# What Suits a Minibinder to a Phasin Family Protein?

The surface that the binder covers is mostly nonpolar and is built from helices of the target, a phasin family protein from *Algiphilus* sp. Methionine, leucine, isoleucine and valine side chains dominate it, small residues such as glycine, alanine and serine sit among them, and a few glutamates add negative charge. Phasins are best known as proteins that coat the storage granules of bacteria.

The binder is a 69-residue minibinder that meets this surface with two helices. The effects described here are likely but unverified, because structures and outcomes alike are predictions from a computer model.

Target sequence: MEASERVVTAMIDLGELTAQQILSIAAQQMKINDDFSEHCAAHFDTLCTHADSQELLDKQRALISDLRERVDGHAEVMYRIWSEGHRTLATIFERIDAIEEALEASASDSAINGVAQQRDH

Starting binder sequence: RRRRRRDDDDDDDDLLAEAKELLERFVTDILHVVFDFNLNGGGGDTDEIEEAVMDVLEDFEDDLIAVAN

Predicted complex (target, then binder):
Amino acid sequence: MEASERVVTAMIDLGELTAQQILSIAAQQMKINDDFSEHCAAHFDTLCTHADSQELLDKQRALISDLRERVDGHAEVMYRIWSEGHRTLATIFERIDAIEEALEASASDSAINGVAQQRDH
Amino acid sequence: RRRRRRDDDDDDDDLLAEAKELLERFVTDILHVVFDFNLNGGGGDTDEIEEAVMDVLEDFEDDLIAVAN
């Protein structure tokens, strides 16, 4: 039963990794939503505070620049999470492929050794 | 499973096939959870998606262990 234990372990690792990856993405999406909401509120507050026109434009440009930097940062984090998940999934699938090849090799050896000679089967 | 064999050592191949089928169902269920989360605009409760994901994971692990035994 070592092969079955290895299959079960690899599948459990894959399931836990997938769940962990999904939760990491959801947490990052919540951070993005929170940052966007904060910037929208700041943007509206600036529009409601009517100073002279040049000061308003300067404040709006600063807010847009800050938002752009945050969006770029969030995109980089999301790409990293996604890339790391794909790399880890590939590793787990390689483990599953190796188990599958070992099982096929065993089956081939059984067919060569014959037959119903394998006891009770 | 004790020692009441029915007969086969090809149970290892059957185990792998059944595990792959459970994995497909797991992936499908996870995609449904993700789809529902995105339809709510991602503004829902983080606890709700965590609970949904962990429920799907728990069912997958329980089914997998049952198939292996």
């Amino acid at each position: 039963m070592e092969a079955s234990e290895r299959v079960v372990t690899a599948m459990i690792d894959l399931g836990e990794l997938t769940a962990q990856q999904i939760l990491s993405i959801a947490a990052q999406q919540m951070k993005i939503n929170d940052d966007f909401s904060e910037h929208c509120a700041a943007h509206f507050d600036t529009l409601c505070t009517h100073a002279d026109s040049q000061e308003l434009l300067d404040k709006q440009r600063a807010l847009i620049s800050d938002l752009r930097e945050r969006v770029d940062g969030h995109a980089e984090v999301m790409y990293r999470i996604w890339s790391e998940g794909h790399r880890t999934l590939a590793t787990i699938f390689e483990r599953i492929d190796a188990i599958e090849e070992a099982l096929e090799a065993s089956a081939s050896d059984s067919a060569i050794n014959g037959v119903a000679q394998q006891r009770d089967h | 499973r004790r020692r009441r064999r029915r007969d086969d050592d090809d149970d290892d191949d059957d185990l792998l096939a059944e595990a792959k089928e459970l994995l497909e169902r797991f992936v499908t269920d996870i995609l449904h959870v993700v789809f529902d989360f995105n339809l709510n605009g991602g503004g829902g409760d983080t606890d709700e998606i965590e609970e949904a994901v962990m429920d799907v994971l728990e069912d997958f692990e329980d089914d997998l262990i049952a198939v292996a035994n």

In the starting model, helix 1 of the binder runs along much of the site. Its L15 lies against the target's S4, L16 against V7 and E100, A19 against M11, L23 against L14, F26 against G15 and T18, and F37 against A26 and M30. The binder's K20 forms a salt bridge with the target's E100, and its D12 touches L103. From helix 2, V53 meets the target's A19 and L23, F60 meets M11 and G15, and L64 meets V8 and M11. The binder's E61 rests on the target's I12 but has a like charge, E16, nearby.

Each variant below is compared with the reference, meaning the best design so far.

## 1. V53F/A68L

What happens when two helix 2 residues of the binder are enlarged, V53 to an aromatic ring and A68 to leucine?

This variant is expected to be a weaker binder, so the starting design stays the reference. In the reference, V53 sits against the target's A19 and L23, while A68 only grazes V8. The variant's predicted placement is too uncertain for its new contacts to be read. Added bulk may fit poorly here, but the pair does not show which replacement matters.

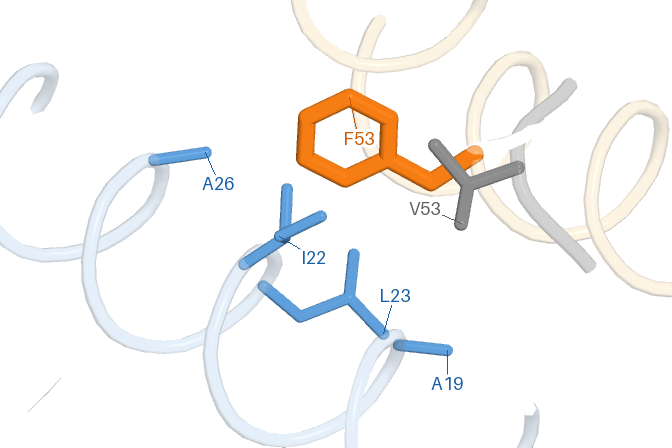
Close-up of V53F, with the old side chain in gray, the new one in orange and the target's A19, I22, L23 and A26 in blue. In every panel, a dashed line is a polar contact in that particular model; only those that persist from model to model count as bonds in the text.

## 2. F60Y

F60, on helix 2 of the binder, becomes tyrosine: the same ring with a hydroxyl group added. Does the extra polar group help or hurt?

The variant is expected to be a stronger binder, and it becomes the reference. F60 lies against the target's M11 and G15. Y60 keeps both contacts and adds a hydrogen bond to the backbone of M11, while the binder's L64 also gains contact with I12. As this is a single replacement, the predicted gain belongs to it, probably because the hydroxyl adds a polar interaction without giving up the ring.

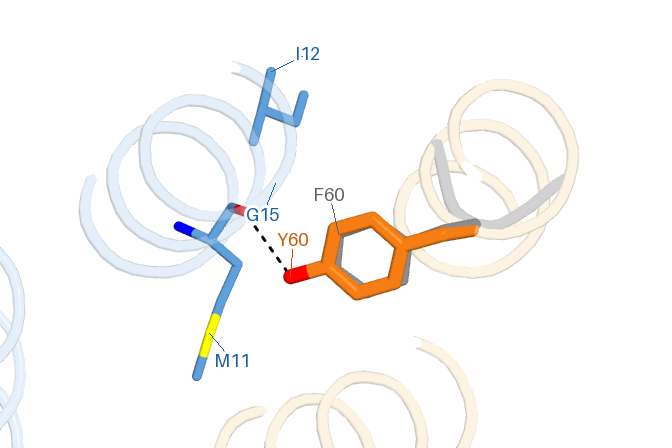
Close-up of F60Y, with the target's M11, I12 and G15.

## 3. R4K/L15Q

Both replacements are on helix 1 of the binder. R4K keeps a positive charge, and L15Q turns a nonpolar side chain polar. Can the interface absorb them?

A weaker binder is expected, and the reference is unchanged. Neither R4 nor K4 holds a lasting contact with the target. L15 rests on the target's S4 and V7, whereas Q15 only brushes S4. The binder's A68 picks up V8, which evidently does not compensate. Polar glutamine is probably a poorer partner for V7, though the two replacements are not tested apart.

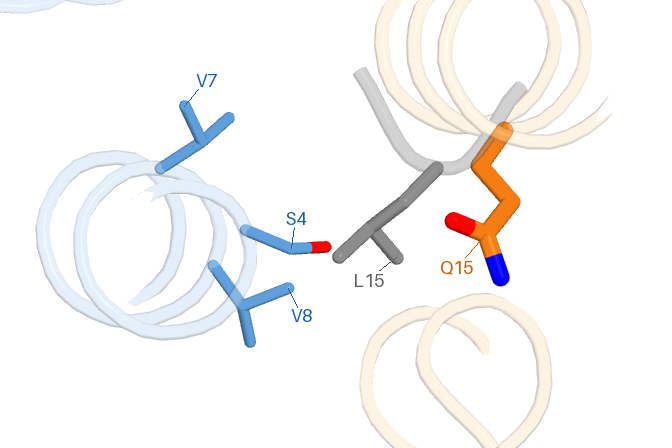
Close-up of L15Q, with the target's S4, V7 and V8.

## 4. R2F/R5H

Near the start of the binder, R2 becomes phenylalanine and R5 becomes histidine. Does this stretch care about losing positive charge?

Apparently not: the variant is expected to bind about as well as the reference, which stays in place. R2 touches the target's A107 only lightly, and F2 does not hold on to anything. Position 5 has no lasting contact before or after. With so little at stake on either side, a flat result is unsurprising.

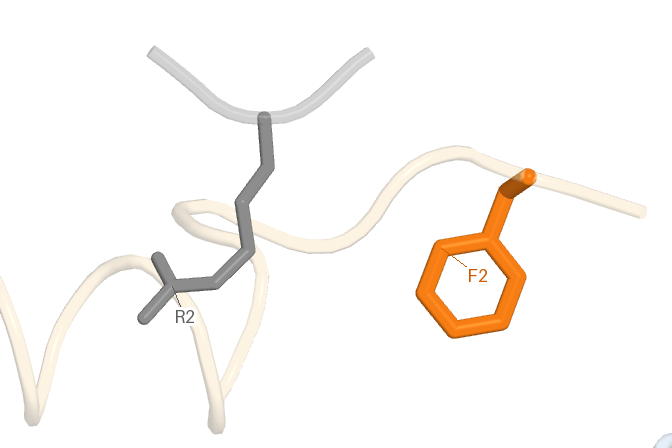
Close-up of R2F, with the old binder laid onto the new pose; no target residue is close enough to be drawn.

## 5. L15N/L64W

L15 on helix 1 becomes a short polar asparagine, and L64 on helix 2 becomes a bulky tryptophan. How do the two helices cope?

This variant is expected to be a much weaker binder, and it is not carried forward. In the reference, L15 covers the target's S4 and V7, and L64 covers M11 and I12. No reliable placement is predicted for the variant, so its new contacts remain unknown. Asparagine's polarity may suit V7 badly, but the share of each replacement cannot be told.

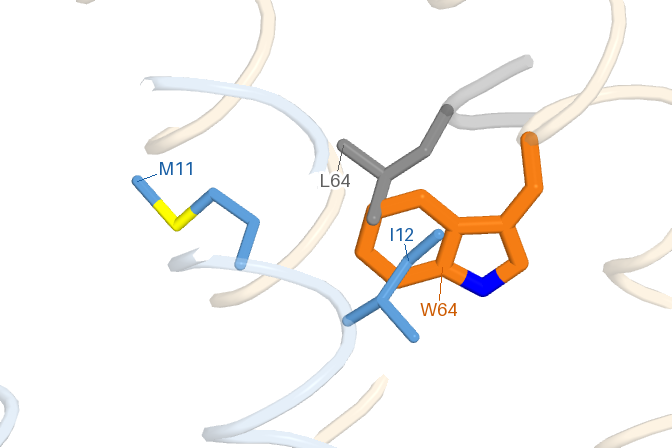
Close-up of L64W, with the variant laid onto the earlier design's pose and the target's M11 and I12 drawn.

## 6. A19E

A19, on helix 1 of the binder, is small and nonpolar. What if it becomes a long, negatively charged glutamate?

The variant is expected to be a far weaker binder, and the reference holds. A19 sits against the target's M11. With E19 the model no longer gives a trustworthy pose, so there is no new contact to describe. This replacement stands alone, so the large predicted loss is its own. A likely reason is that a bigger, charged side chain suits nonpolar M11 poorly.

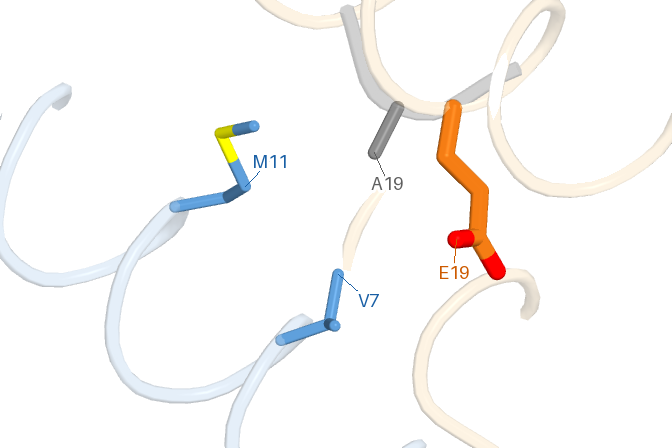
Close-up of A19E, with the variant laid onto the earlier design's pose and the target's V7 and M11 drawn.

## 7. K20D/I49V/Y60V

Three positions change together: K20 on helix 1 reverses its charge, while I49 and Y60 on helix 2 both become valine. What does the trio do?

It is expected to make a much weaker binder, so the reference stays. K20 forms a salt bridge with the target's E100, I49 touches A26, and Y60 contacts M11 and G15 while hydrogen-bonding to the backbone of M11. The variant's pose is not dependable enough to show what replaces these. D20 would bring negative charge toward a negative residue, which may contribute, but the three effects are not separated.

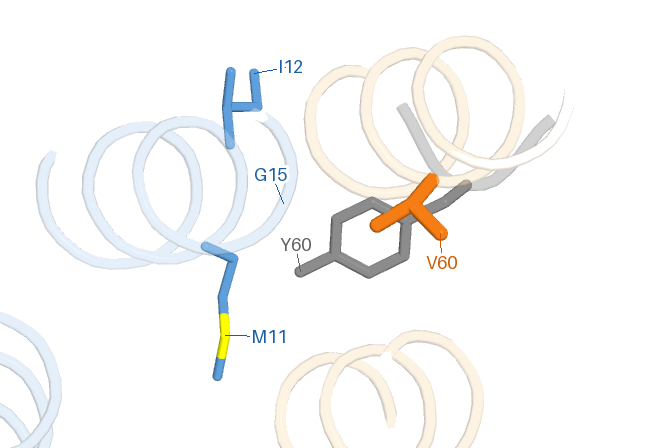
Close-up of Y60V, with the variant laid onto the earlier design's pose and the target's M11, I12 and G15 drawn.

## 8. D13S/L15I/V53E/A68V

Four replacements arrive at once: D13S and L15I on helix 1, V53E and A68V on helix 2. Is the mixture tolerated?

A far weaker binder is expected, and nothing is carried forward. In the reference, L15 lies on the target's S4 and V7, V53 lies on A19 and L23, and D13 and A68 make only slight contact with L103 and V8. The variant has no well-defined pose to compare. Glutamate's charge is a plausible problem beside A19 and L23, yet the blame cannot be assigned to one replacement.

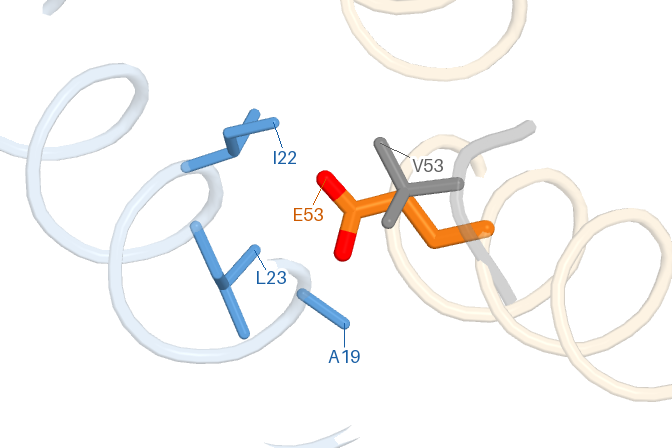
Close-up of V53E, with the target's A19, I22 and L23.

## 9. N38F/I49L

N38, near the end of helix 1, becomes phenylalanine, and I49, at the beginning of helix 2, becomes leucine. Does the binder gain from them?

Yes, a stronger binder is expected, and both replacements enter the reference. N38 has no lasting partner, whereas F38 covers the target's A26, Q29 and M30. Position 49 moves its contact from A26 to L23, and the binder's V34 lets go of I22. The large nonpolar ring at 38 probably helps, although the pair is tested only together.

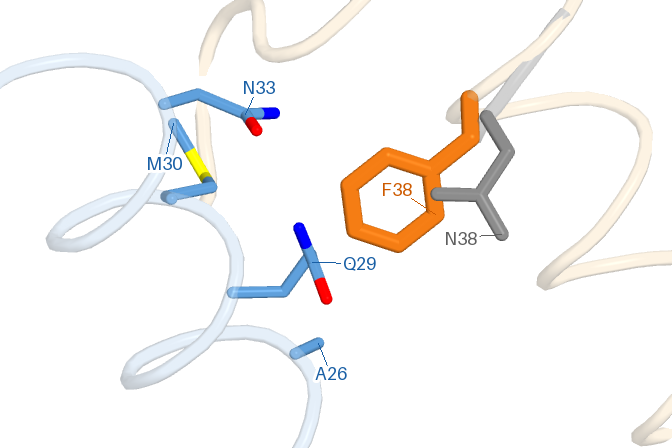
Close-up of N38F, with the old binder laid onto the new pose and the target's A26, Q29, M30 and N33 drawn.

## 10. D11R/E61K

Two negative residues of the binder turn positive, D11 on helix 1 and E61 on helix 2. Does reversing charge matter?

The variant is expected to bind about equally well, and the reference is kept. Position 11 has no lasting contact either way. E61 rests on the target's I12 with E16 uncomfortably near; K61 keeps I12 and forms a salt bridge with E16. The contacts look better than the result, and they do not explain why.

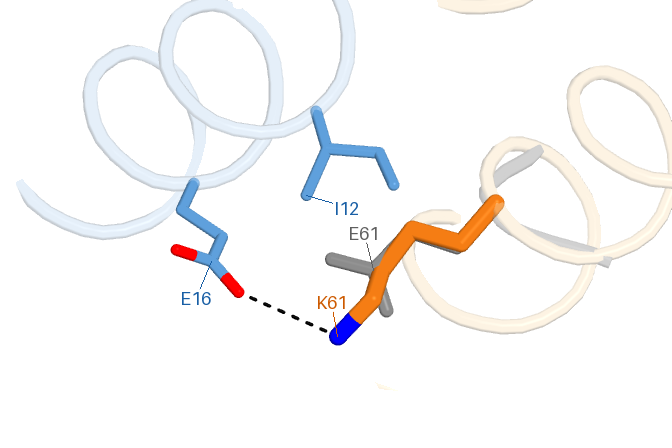
Close-up of E61K, with the target's I12 and E16.

## 11. D9I

D9, early in helix 1, becomes isoleucine. Is a nonpolar side chain preferable to a charged one at this spot?

No clear difference is expected in binding, so the reference remains. D9 hydrogen-bonds to the target's S110, while I9 gives that up and rests on S106 and A107 instead. One kind of contact seems to replace the other at roughly equal value.

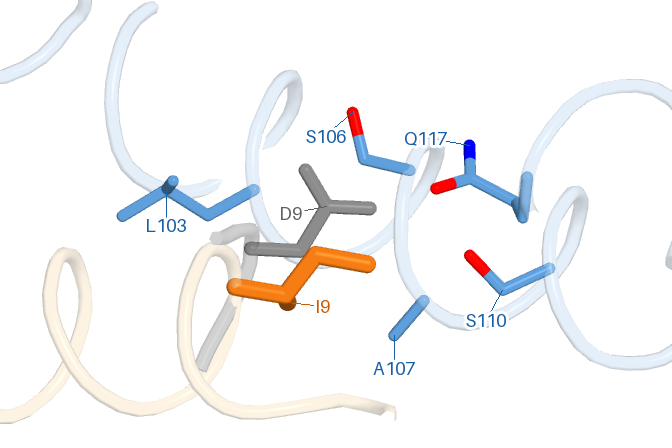
Close-up of D9I, with the target's L103, S106, A107, S110 and Q117.

## 12. K20Q/E61N

Here K20 on helix 1 and E61 on helix 2 both lose their charge and become amides. What is the balance?

The variant is expected to be a weaker binder, and the reference stands. K20's salt bridge with the target's E100 disappears, and Q20 just skims M11. N61 keeps the contact with I12 and removes the like charge near E16. Losing the charge pairing at 20 may outweigh any relief at 61, but the replacements are not tested singly.

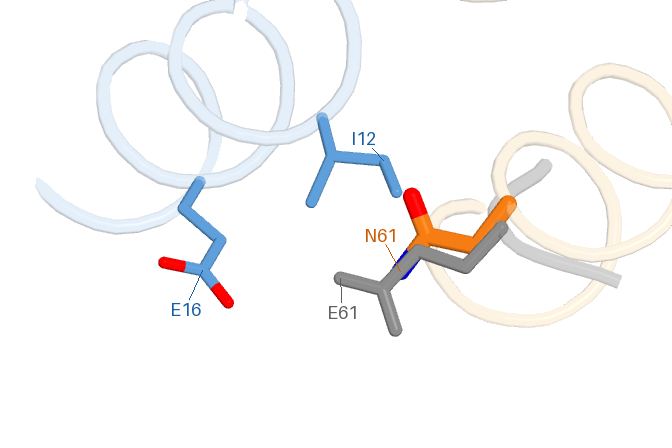
Close-up of E61N, with the target's I12 and E16.

## 13. F26E

F26, midway along helix 1, is aromatic and touches the target. Can a charged glutamate stand in for it?

It is expected to do about as well, and the reference does not change. F26 lies against the target's G15 and T18; E26 keeps only G15. Elsewhere on the binder, V27 gains T18, I30 gains A19 and L31 gains I22, while L16 loses V7, L23 loses L14 and V53 loses A19. These shifts may roughly cancel, though the contacts do not prove it.

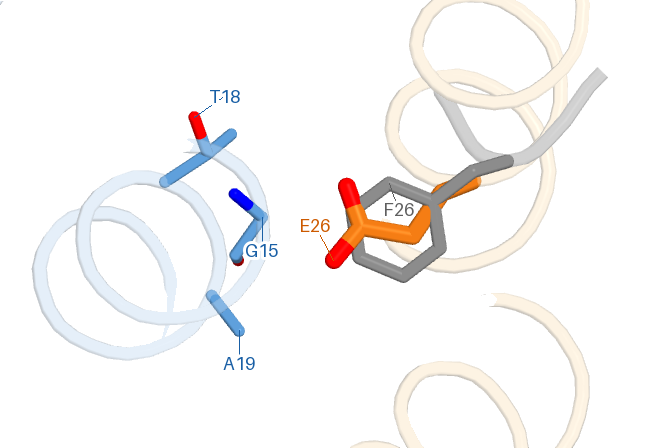
Close-up of F26E, with the target's G15, T18 and A19.

## 14. D9N

D9 comes up again, now becoming asparagine, which is similar in size but uncharged. Does that alter the picture?

Not noticeably: binding is expected to be about the same, and the reference is retained. In place of D9's hydrogen bond to the target's S110, N9 hydrogen-bonds to S106 and to its backbone, and also touches A107. More contacts are listed, but no predicted benefit follows, and the model gives no clear reason.

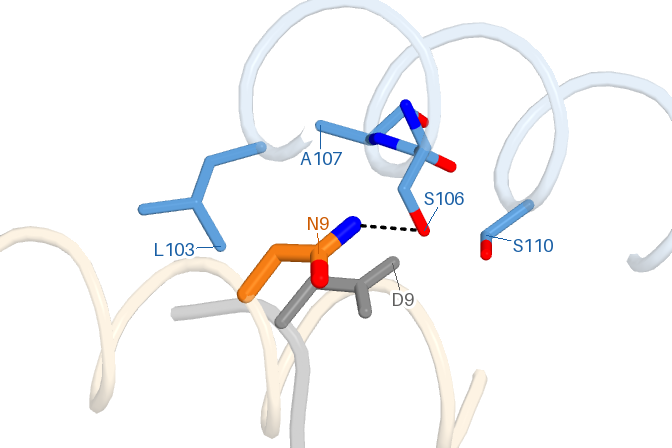
Close-up of D9N, with the target's L103, S106, A107 and S110.

## 15. D9I/D11R/D12Y/G43R

Three aspartates in helix 1 are replaced, by isoleucine, arginine and tyrosine, and G43 in the loop between the helices becomes arginine. What does the set achieve?

The variant is expected to be a stronger binder and becomes the reference. D12 touches only the target's L103; Y12 reaches A3, V7, I99, E100 and L103 and hydrogen-bonds to E100. I9 now meets L103, R11 makes slight contact with S4, and R43 loses G43's faint touch on M30. The binder's R5 gains S106 and S110, and L15 gains V8, but L16 loses V7 and E100, and K20 loses its salt bridge with E100.

D9I alone makes no clear difference, so the gain needs something more. An uncharged residue at 12 probably suits nonpolar L103 better, but no variant isolates it.

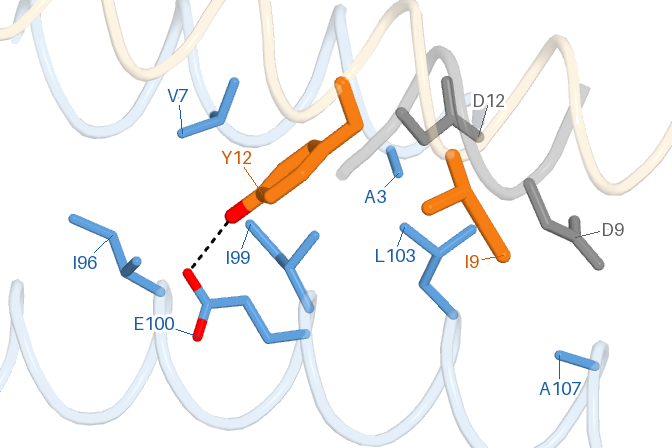
Close-up of D12Y and D9I, with the target's A3, V7, I96, I99, E100, L103 and A107.

## 16. Y12A/D13M/L23F

The new Y12 shrinks to alanine, its neighbor D13 becomes methionine, and L23 becomes phenylalanine, all on helix 1. Is the trade worthwhile?

A stronger binder is again expected, and the three replacements join the reference. A12 keeps the target's A3 and L103 and adds S4, but gives up V7, I99 and E100, including the hydrogen bond. M13 gains L103. F23 keeps M11 and L14 and extends to I92, F93 and I96. Elsewhere on the binder, D8 hydrogen-bonds to the backbone of A3, I9 exchanges L103 for S106, L16 regains V7, and R5 loses S106 and S110.

The larger aromatic ring at 23 probably contributes by covering more nonpolar surface, but the trio is not split.

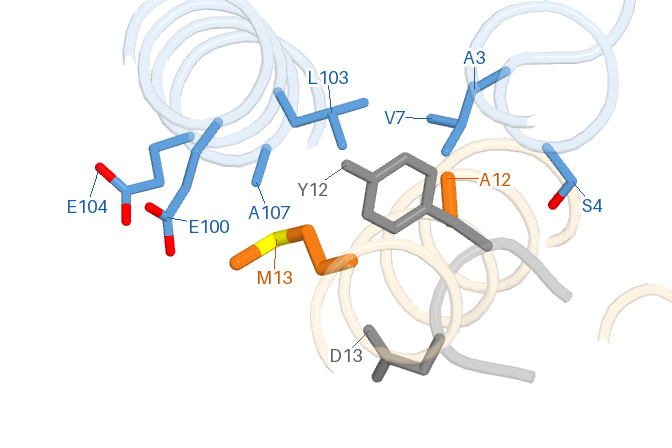
Close-up of Y12A and D13M, with the target's A3, S4, V7, E100, L103, E104 and A107.

## The best design and what this target wants

The last variant is the best of the series and is expected to be a far stronger binder than the starting design.

Best binder sequence: RRRRRRDDIDRAMDLLAEAKELFERFVTDILHVVFDFFLNGGRGDTDELEEAVMDVLEDYEDDLIAVAN

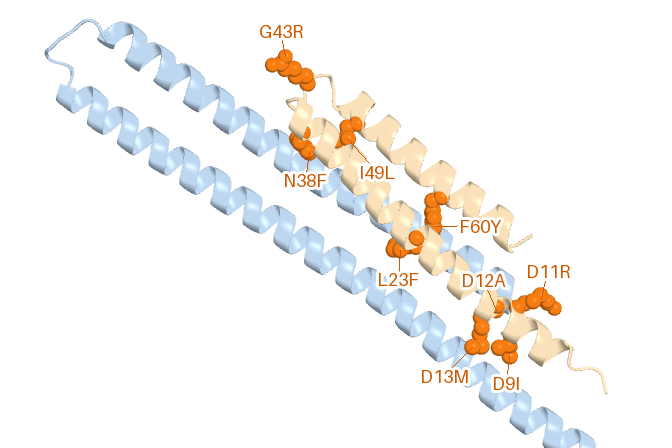
The whole final complex, with the target in pale blue, the binder in pale orange and the side chains that differ from the start as orange spheres.

The predictions favor a binder that lays nonpolar side chains along the target's helices and adds a few well-placed polar contacts. Position 60 has the clearest lesson: tyrosine, tested alone, improves on phenylalanine by keeping M11 and G15 and bonding to the backbone of M11. Position 19 is nearly as clear: small alanine is favored beside M11, and glutamate is to be avoided.

Other preferences come from replacements made in company. Phenylalanine looks favorable at 38, over A26, Q29 and M30, and at 23, where it reaches I92, F93 and I96. Near L103, alanine at 12 and methionine at 13 belong to the best design. Leucine at 15 and valine at 53 are sensible to keep, since every variant that changes either is predicted to be weaker, though none isolates them. The same caution applies to leucine at 64.

Charge needs restraint. Lysine at 20 can pair with E100, and both variants that replace it are predicted to be weaker, yet one improved reference lacks that salt bridge, so it is helpful at most, not essential. At 61, pairing with E16 brings no visible benefit.

Some positions are forgiving: 9 accepts aspartate, asparagine or isoleucine, and 26 accepts phenylalanine or glutamate, with little predicted change. A longer list of contacts is therefore not a reliable guide by itself.